# Minibinder mutations at the surface of a sulfur carrier protein

An exposed phenylalanine, in a loop near the target's C terminus, was the most distinctive residue of the binding site. The target was the molybdopterin synthase sulfur carrier subunit from Rhodococcus, and the binder had 69 residues. All structures and binding effects were computed, and only experiments could confirm them.

Target sequence: MVEVRYFAGAKDASGCASETFELPEGSDLTALRAAVLDRHGTALEDVLRVSAFLVGDALTRDLSTTVGDRVDVLPPFAGG

Starting binder: SKARRLMNILLEYLEEGGLAPEAEPIAERIIAGSAEAVEELKRIVRESPEFNPDQKELLIAMIDALARQ

Predicted complex (target, then binder):
Amino acid sequence: MVEVRYFAGAKDASGCASETFELPEGSDLTALRAAVLDRHGTALEDVLRVSAFLVGDALTRDLSTTVGDRVDVLPPFAGG
Amino acid sequence: SKARRLMNILLEYLEEGGLAPEAEPIAERIIAGSAEAVEELKRIVRESPEFNPDQKELLIAMIDALARQ
Repeated sequence: MVEVRYFAGAKDASGCASETFELPEGSDLTALRAAVLDRHGTALEDVLRVSAFLVGDALTRDLSTTVGDRVDVLPPFAGG
Repeated sequence: SKARRLMNILLEYLEEGGLAPEAEPIAERIIAGSAEAVEELKRIVRESPEFNPDQKELLIAMIDALARQ
């Protein structure tokens, strides 16, 4: 089980502050992104594309990063 | 390095509130291991009128992540 926490605009777009996903052990952010989009549809597509992710304590934009127990979705605040 | 990349992302987010120049030297001290710098930057974020509470929560999470690099 992977807990996904949504911050700022991602919380608004997903309609929730957090949720869990069932992913195979060793799955990466690519797999997590696919699962999130499958559940929420295109509402989160643009947000996920531009967000940084906290995988545990490691902040990354590299989608090949293996997920652990928790991922935080951190969208930029948008210019202007 | 990964710490440097995280710092650059944090500063990118802080620039939306005009805080990047003030924050940059503090973030350098966080990378160098200063616990005092962590609390200083968190205080600046919390006191900023330029960010809403949800944005502040996000920034605090990023500061904690930087401190753990």

Binder helices 1 and 4 covered that residue, Phe77, and a hydrophobic patch formed by the target's Phe7, Leu54, Leu59 and Leu74. Each mutant was compared with the parent sequence, the best design up to that point, which changed only where stated. Mutations always refer to the binder.

## Helices 1 and 4 and an adjoining loop

With threonine in place of Asn52, computed binding went down. This loop residue had no steady target contact, and the mutant could not be placed reliably. Contacts did not explain the loss, though asparagine may have helped shape the start of helix 4.

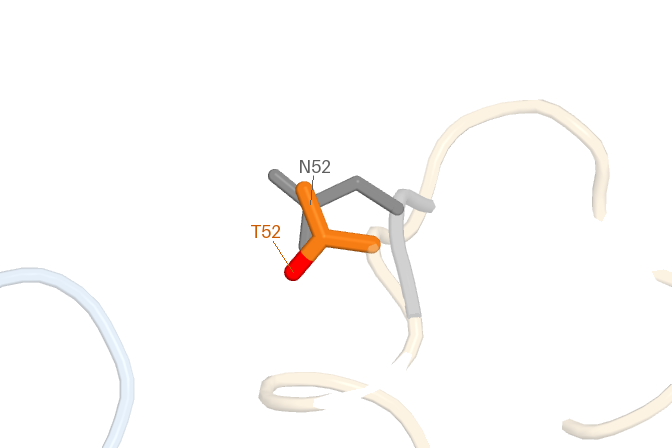
Threonine in place of Asn52, with old side chains gray, new ones orange and target residues blue throughout the close-ups, though none of the last lies near enough to appear here. The close-ups each come from a single predicted structure, whose polar contacts are dashed; a bond that most other predictions lack is treated as absent in the text.

A mutant with threonine in place of Leu6 and methionine in place of Tyr13, both in helix 1, was expected to be a weaker binder. Leu6 had touched target Leu59, while Tyr13 had hydrogen-bonded to the backbone of target Leu74 and lain against Leu74 through Phe77. No dependable arrangement emerged, perhaps because methionine lacks both ring and hydroxyl.

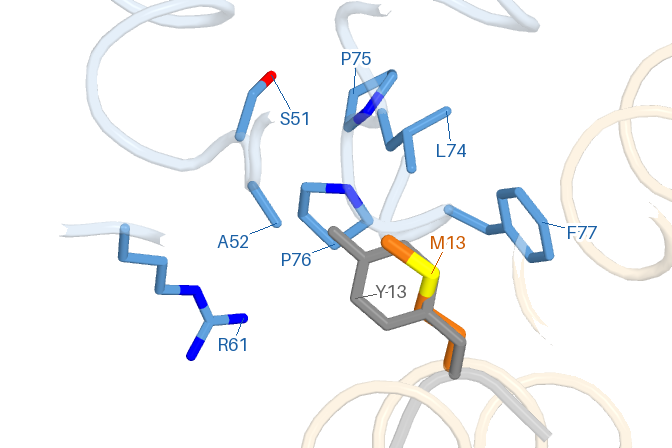
Methionine in place of Tyr13, near target Leu74, Pro75, Pro76 and Phe77.

Tryptophan in place of Asp54 sent computed binding sharply down. The aspartate, in helix 4, had formed a salt bridge with target Lys11. The mutant's position was uncertain, but a bulky neutral ring could not have supplied that charge pairing.

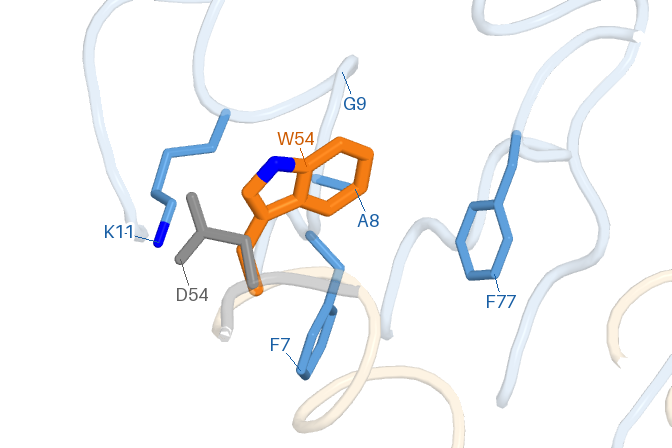
Tryptophan in place of Asp54, overlaid on the parent's pose beside target Phe7, Ala8 and Lys11.

Tyrosine in place of Ala65 was expected to give a much weaker binder. Alanine's methyl group had rested on target Leu54. No convincing complex formed in the model, suggesting that this part of helix 4 lay too close to the target to admit a ring.

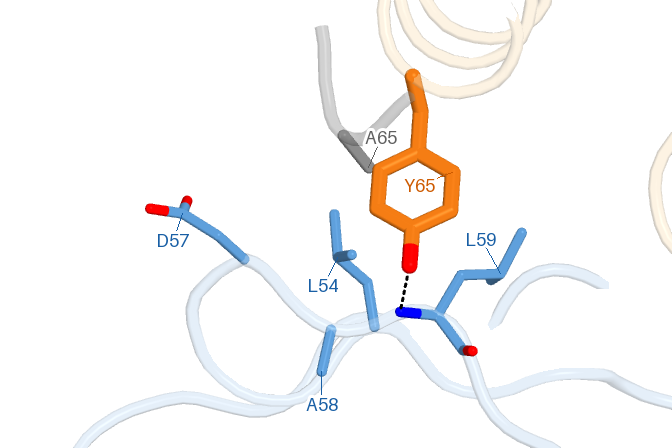
Tyrosine in place of Ala65, near target Leu54, Asp57 and Leu59.

## The length of helix 4

With tyrosine in place of Leu58 and asparagine in place of Gln69, computed binding fell steeply. Leu58 had nestled among target Phe7, Leu74 and Phe77, and the terminal Gln69 had hydrogen-bonded to the backbone of target Asp57. The binding mode became unclear; crowding at the hydrophobic centre or asparagine's shorter reach could have been responsible.

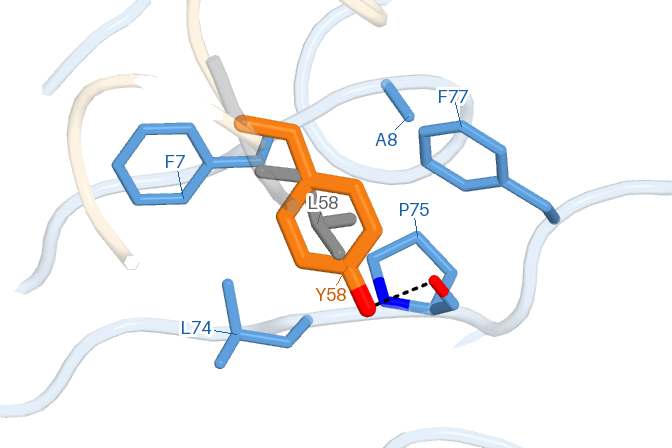
Tyrosine in place of Leu58, among target Phe7, Leu74 and Phe77.

Proline in place of Glu57, together with serine in place of Ala61, made for a much weaker expected binder. Both original residues had leaned on target Phe7, and the mutant found no well-defined position. Proline may have disrupted the helix, while serine brought a polar group toward an aromatic surface.

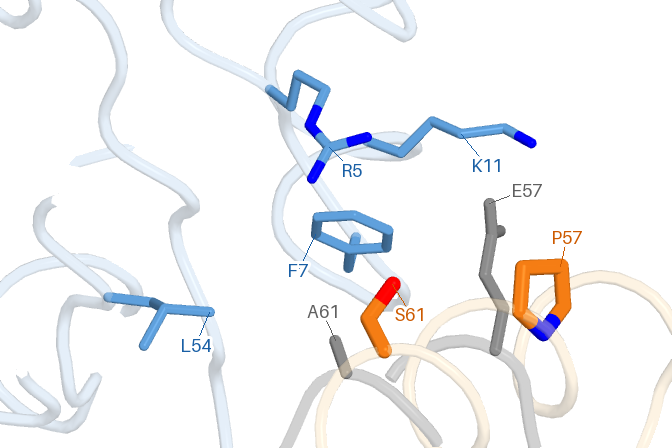
Proline in place of Glu57 and serine in place of Ala61, near target Phe7 and Lys11.

Computed binding also dropped far with tyrosine in place of Leu59 and histidine in place of Arg68. The binder's Leu59 had contacted target Phe77, and Arg68 had made a salt bridge with target Asp57. The new contacts were unresolved, but histidine, shorter and mostly neutral, seemed a poor substitute for arginine.

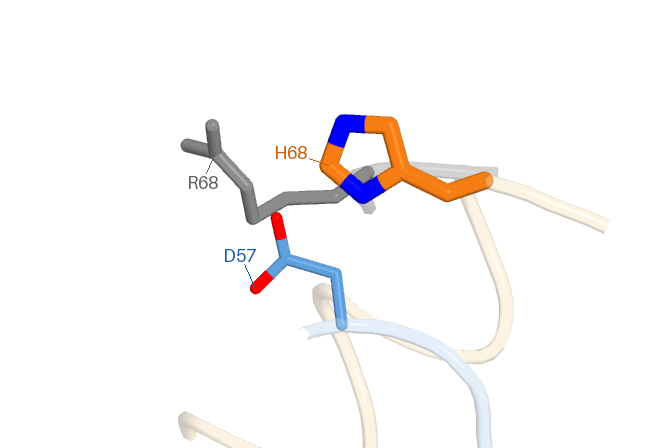
Histidine in place of Arg68, beside target Asp57.

## Tyr13 and the charged rim

The mutant carrying lysine in place of Met7 and leucine in place of Tyr13 was expected to be a far weaker binder. Met7, in helix 1, had made no lasting target contact, whereas Tyr13 had provided packing and a hydrogen bond. Although no trustworthy complex was obtained, leucine's inability to make that bond offered one explanation.

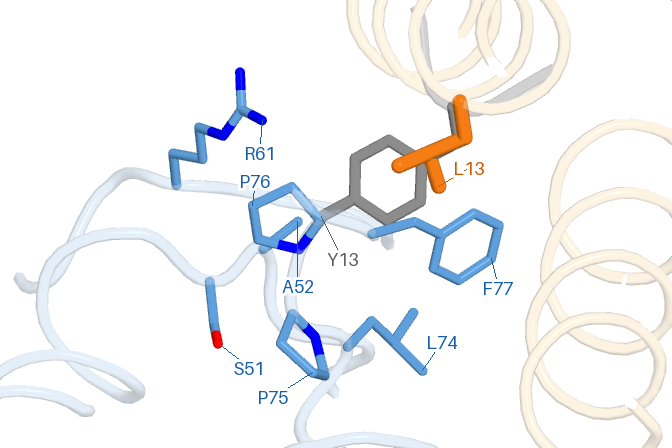
Leucine in place of Tyr13, overlaid on the parent's pose near target Leu74 through Phe77.

Valine in place of Tyr13 with phenylalanine in place of Met62 lowered computed binding greatly. Met62, in helix 4, had only grazed target Leu59 and Leu74. The mutant's placement was doubtful, and a larger ring there evidently did not make up for a short side chain at position 13.

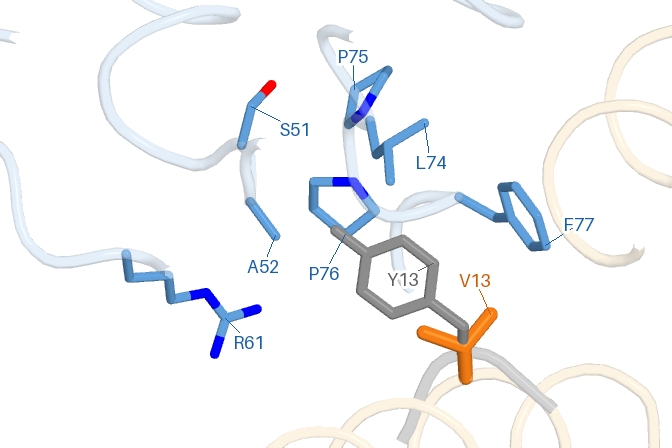
Valine in place of Tyr13, overlaid on the parent's pose near target Ala52, Leu74 and Pro75.

With lysine in place of Glu57 alone, computed binding went down. Glutamate had lain against target Phe7, with target Lys11 nearby. No reliable structure showed the new contacts, but the reversed charge may have been unwelcome near that lysine.

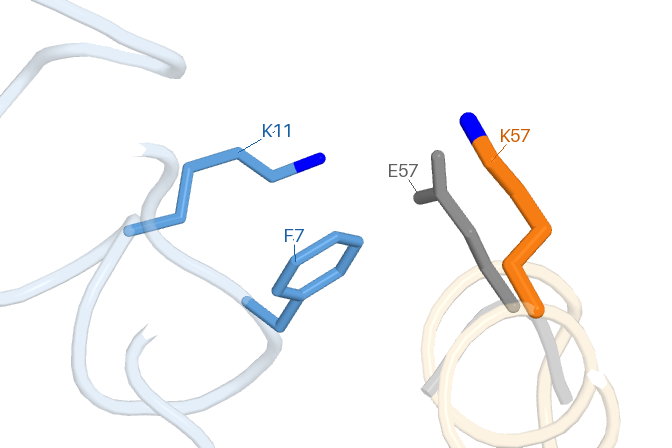
Lysine in place of Glu57, near target Phe7 and Lys11.

A much weaker binder was expected from histidine in place of Asp54 and serine in place of Gln69. These positions had supplied the salt bridge to target Lys11 and the hydrogen bond to target Asp57. The complex was poorly defined, and, as with tryptophan, removing the negative charge at position 54 was a plausible cause.

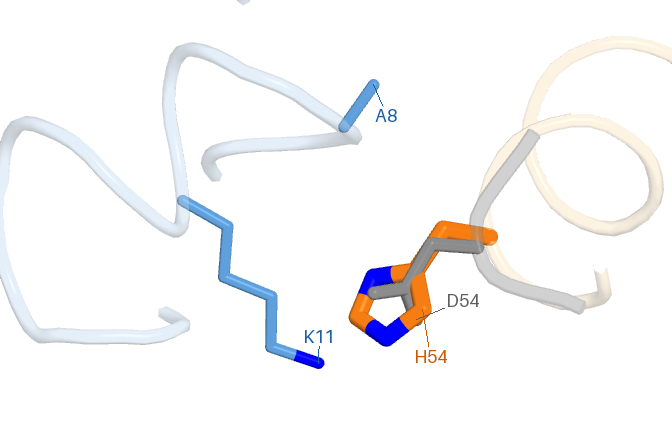
Histidine in place of Asp54, beside target Ala8 and Lys11.

Aspartate in place of Glu16 and arginine in place of Gln55 brought computed binding down markedly. The original side chains had flanked target Phe77 from helices 1 and 4. With the mutant's orientation uncertain, the loss could not be assigned to either mutation.

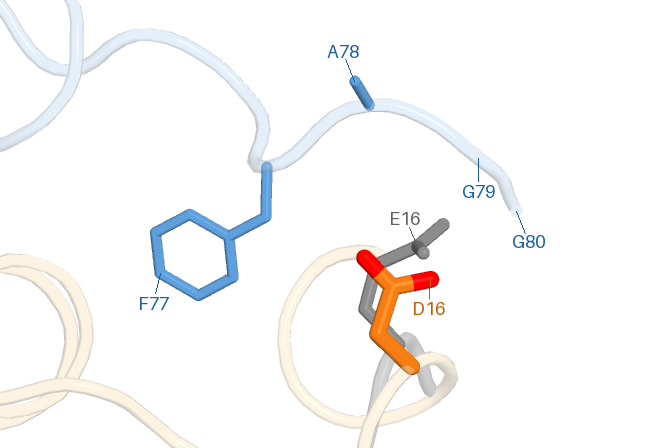
Aspartate in place of Glu16, overlaid on the parent's pose near target Phe77 through Gly80.

Lysine in place of Tyr13, combined with valine in place of Leu59, was expected to yield a weaker binder. Both parent residues had touched target Phe77, and the mutant did not settle into a clear arrangement. Losing the ring and shortening the leucine may have left the target's loop less well covered.

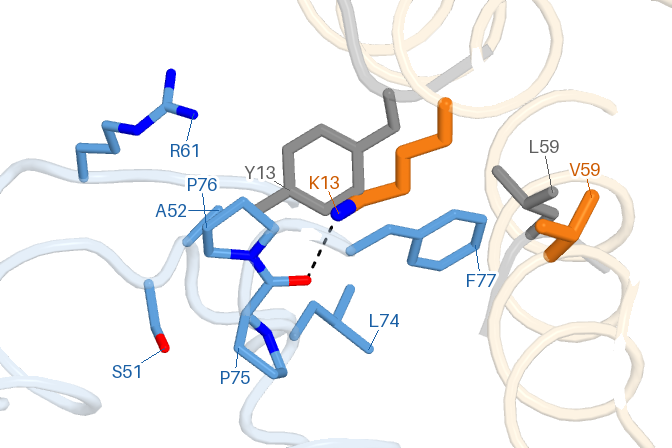
Lysine in place of Tyr13 and valine in place of Leu59, near target Arg61, Pro76 and Phe77.

## The middle of helix 4

With asparagine in place of Glu47 and valine in place of Ala61, computed binding went up greatly. Position 47, in helix 3, had no steady target contact before or after. Valine kept alanine's contact with target Phe7 and may have filled the space more fully, although the two mutations were not tested separately. This mutant became the parent sequence.

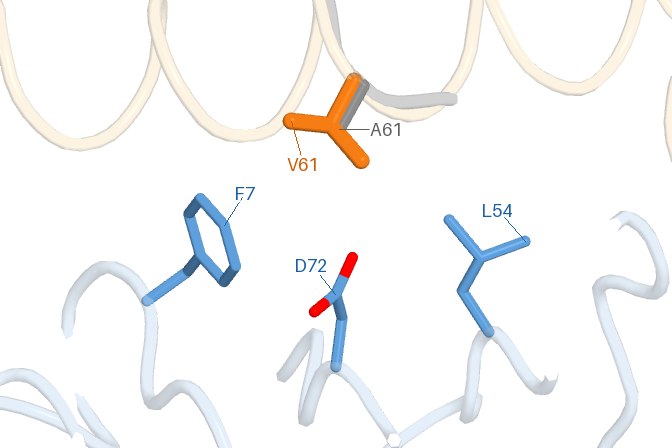
Valine in place of Ala61, near target Phe7, Leu54 and Asp72.

Phenylalanine in place of both Tyr13 and Val61 was expected to produce a far weaker binder. In the new parent, Tyr13 had hydrogen-bonded to the backbones of both Ala52 and Leu74 of the target. The mutant could not be positioned with confidence; it lacked the tyrosine hydroxyl, and a ring at position 61 may have crowded target Phe7.

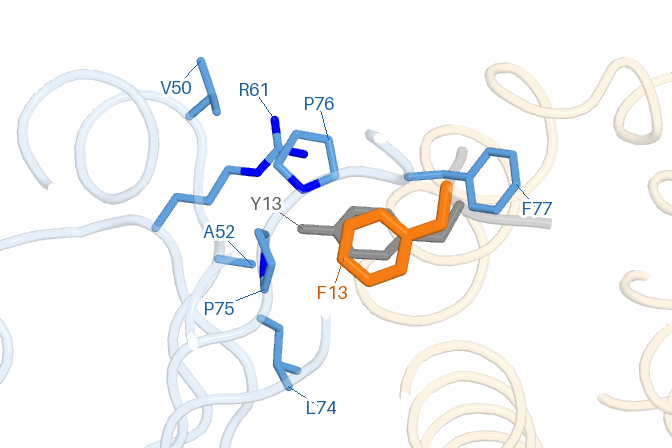
Phenylalanine in place of Tyr13, near target Ala52, Leu74 and Pro75.

Tyrosine in place of Met62 reduced computed binding. It kept methionine's contact with target Leu59, and both it and Val61 now reached target Leu74. However, Leu6 left target Leu59, Glu12 lost its salt bridge to target Arg61, and Tyr13 lost its bond to target Ala52. The ring seemed to gain local packing by displacing helix 1.

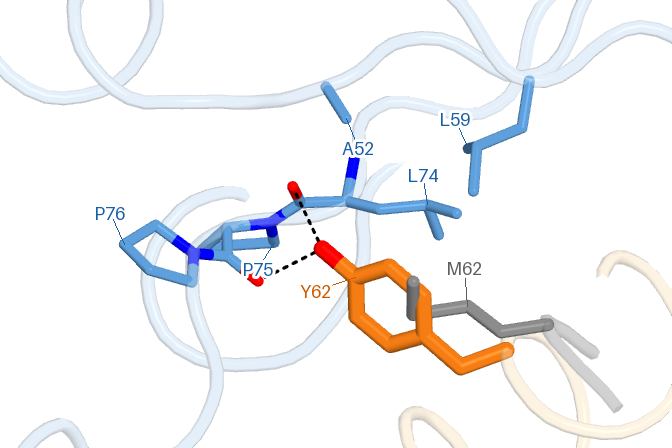
Tyrosine in place of Met62, near target Leu59 and Leu74.

## Along helix 1

A mutant with threonine in place of Leu6 and arginine in place of Pro21 was expected to be a much stronger binder. Threonine still touched target Leu59, and position 21, in helix 2, remained without steady target contact, so contacts did not explain the gain. Threonine's success here suggested that the earlier loss owed more to methionine at position 13. Both mutations entered the parent sequence.

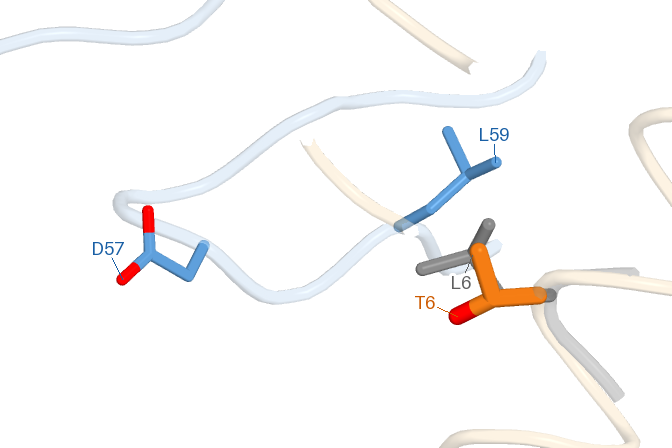
Threonine in place of Leu6, beside target Asp57 and Leu59.

With proline in place of Glu16, computed binding went up. Proline gave up glutamate's contact with target Phe77, and Tyr13 also lost touch with that ring. The benefit may instead have come from the backbone shape at the end of helix 1. This mutation was carried forward.

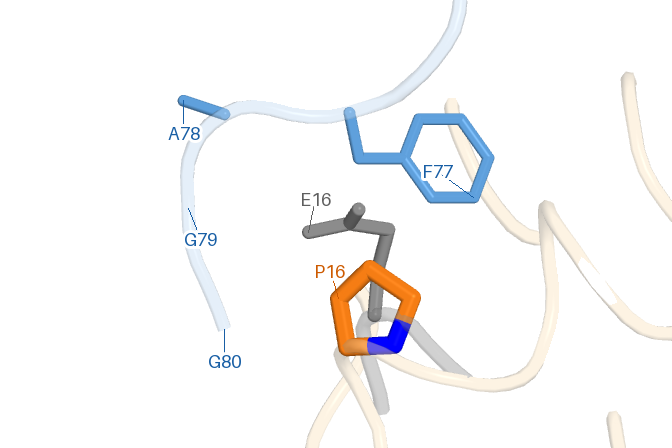
Proline in place of Glu16, near target Phe77 through Gly80.

Arginine in place of Tyr13 was expected to make a weaker binder. It hydrogen-bonded to the backbones of target Leu74 and Pro75 and lay against Pro75 and Pro76, while the binder's Ile9 gained contact with target Ala52. Yet tyrosine's bond to Ala52 and packing on Leu74 were gone, and a positive charge now sat near target Arg61, which probably outweighed the gains.

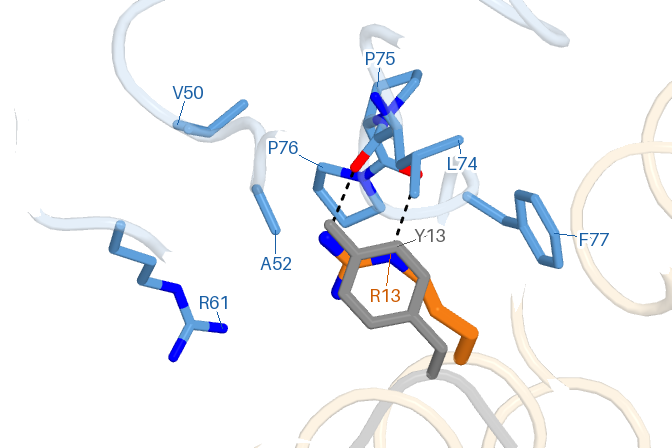
Arginine in place of Tyr13, near target Ala52, Arg61, Leu74 and Pro75.

## What the target wanted from a binder

The best design carried Thr6, Pro16, Arg21, Asn47 and Val61. It had a confidently modelled interface and was expected to be a much stronger binder than the starting design.

Final binder: SKARRTMNILLEYLEPGGLAREAEPIAERIIAGSAEAVEELKRIVRNSPEFNPDQKELLIVMIDALARQ

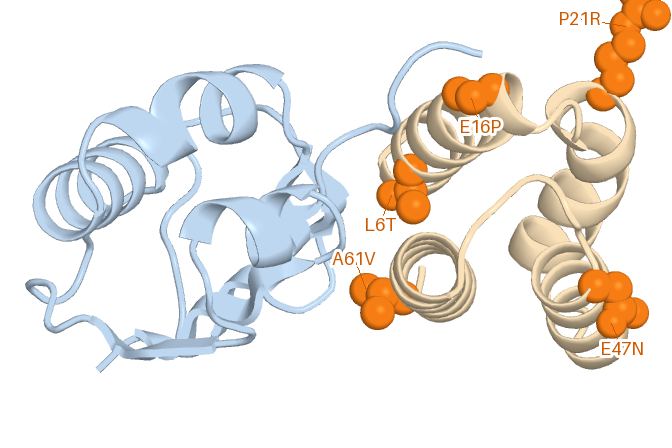
The whole final complex, with the target pale blue, the binder pale orange and side chains that differ from the start as orange spheres.

The predictions favored tyrosine at binder position 13, with a ring for target Leu74, Pro75 and Pro76 and a hydroxyl for the nearby backbone. Every mutant lacking it fared worse, although only arginine was tried alone. Along helix 4, they favored compact or flexible hydrophobic side chains: Leu58 among the target's phenylalanines, Val61 on target Phe7, Met62 on target Leu59 and Leu74, and Ala65 on target Leu54. The binder's Phe51, Gln55 and Leu59 completed the cover over target Phe77, and Thr6 and Ile9 met target Leu59.

At the rim, the favored design paired opposite charges: binder Glu12 with target Arg61, Asp54 with target Lys11, and Arg68 with target Asp57. The predictions argued against new aromatic rings on the contact face of helix 4, loss of the acid at position 54, and positive charge at positions 13 or 57.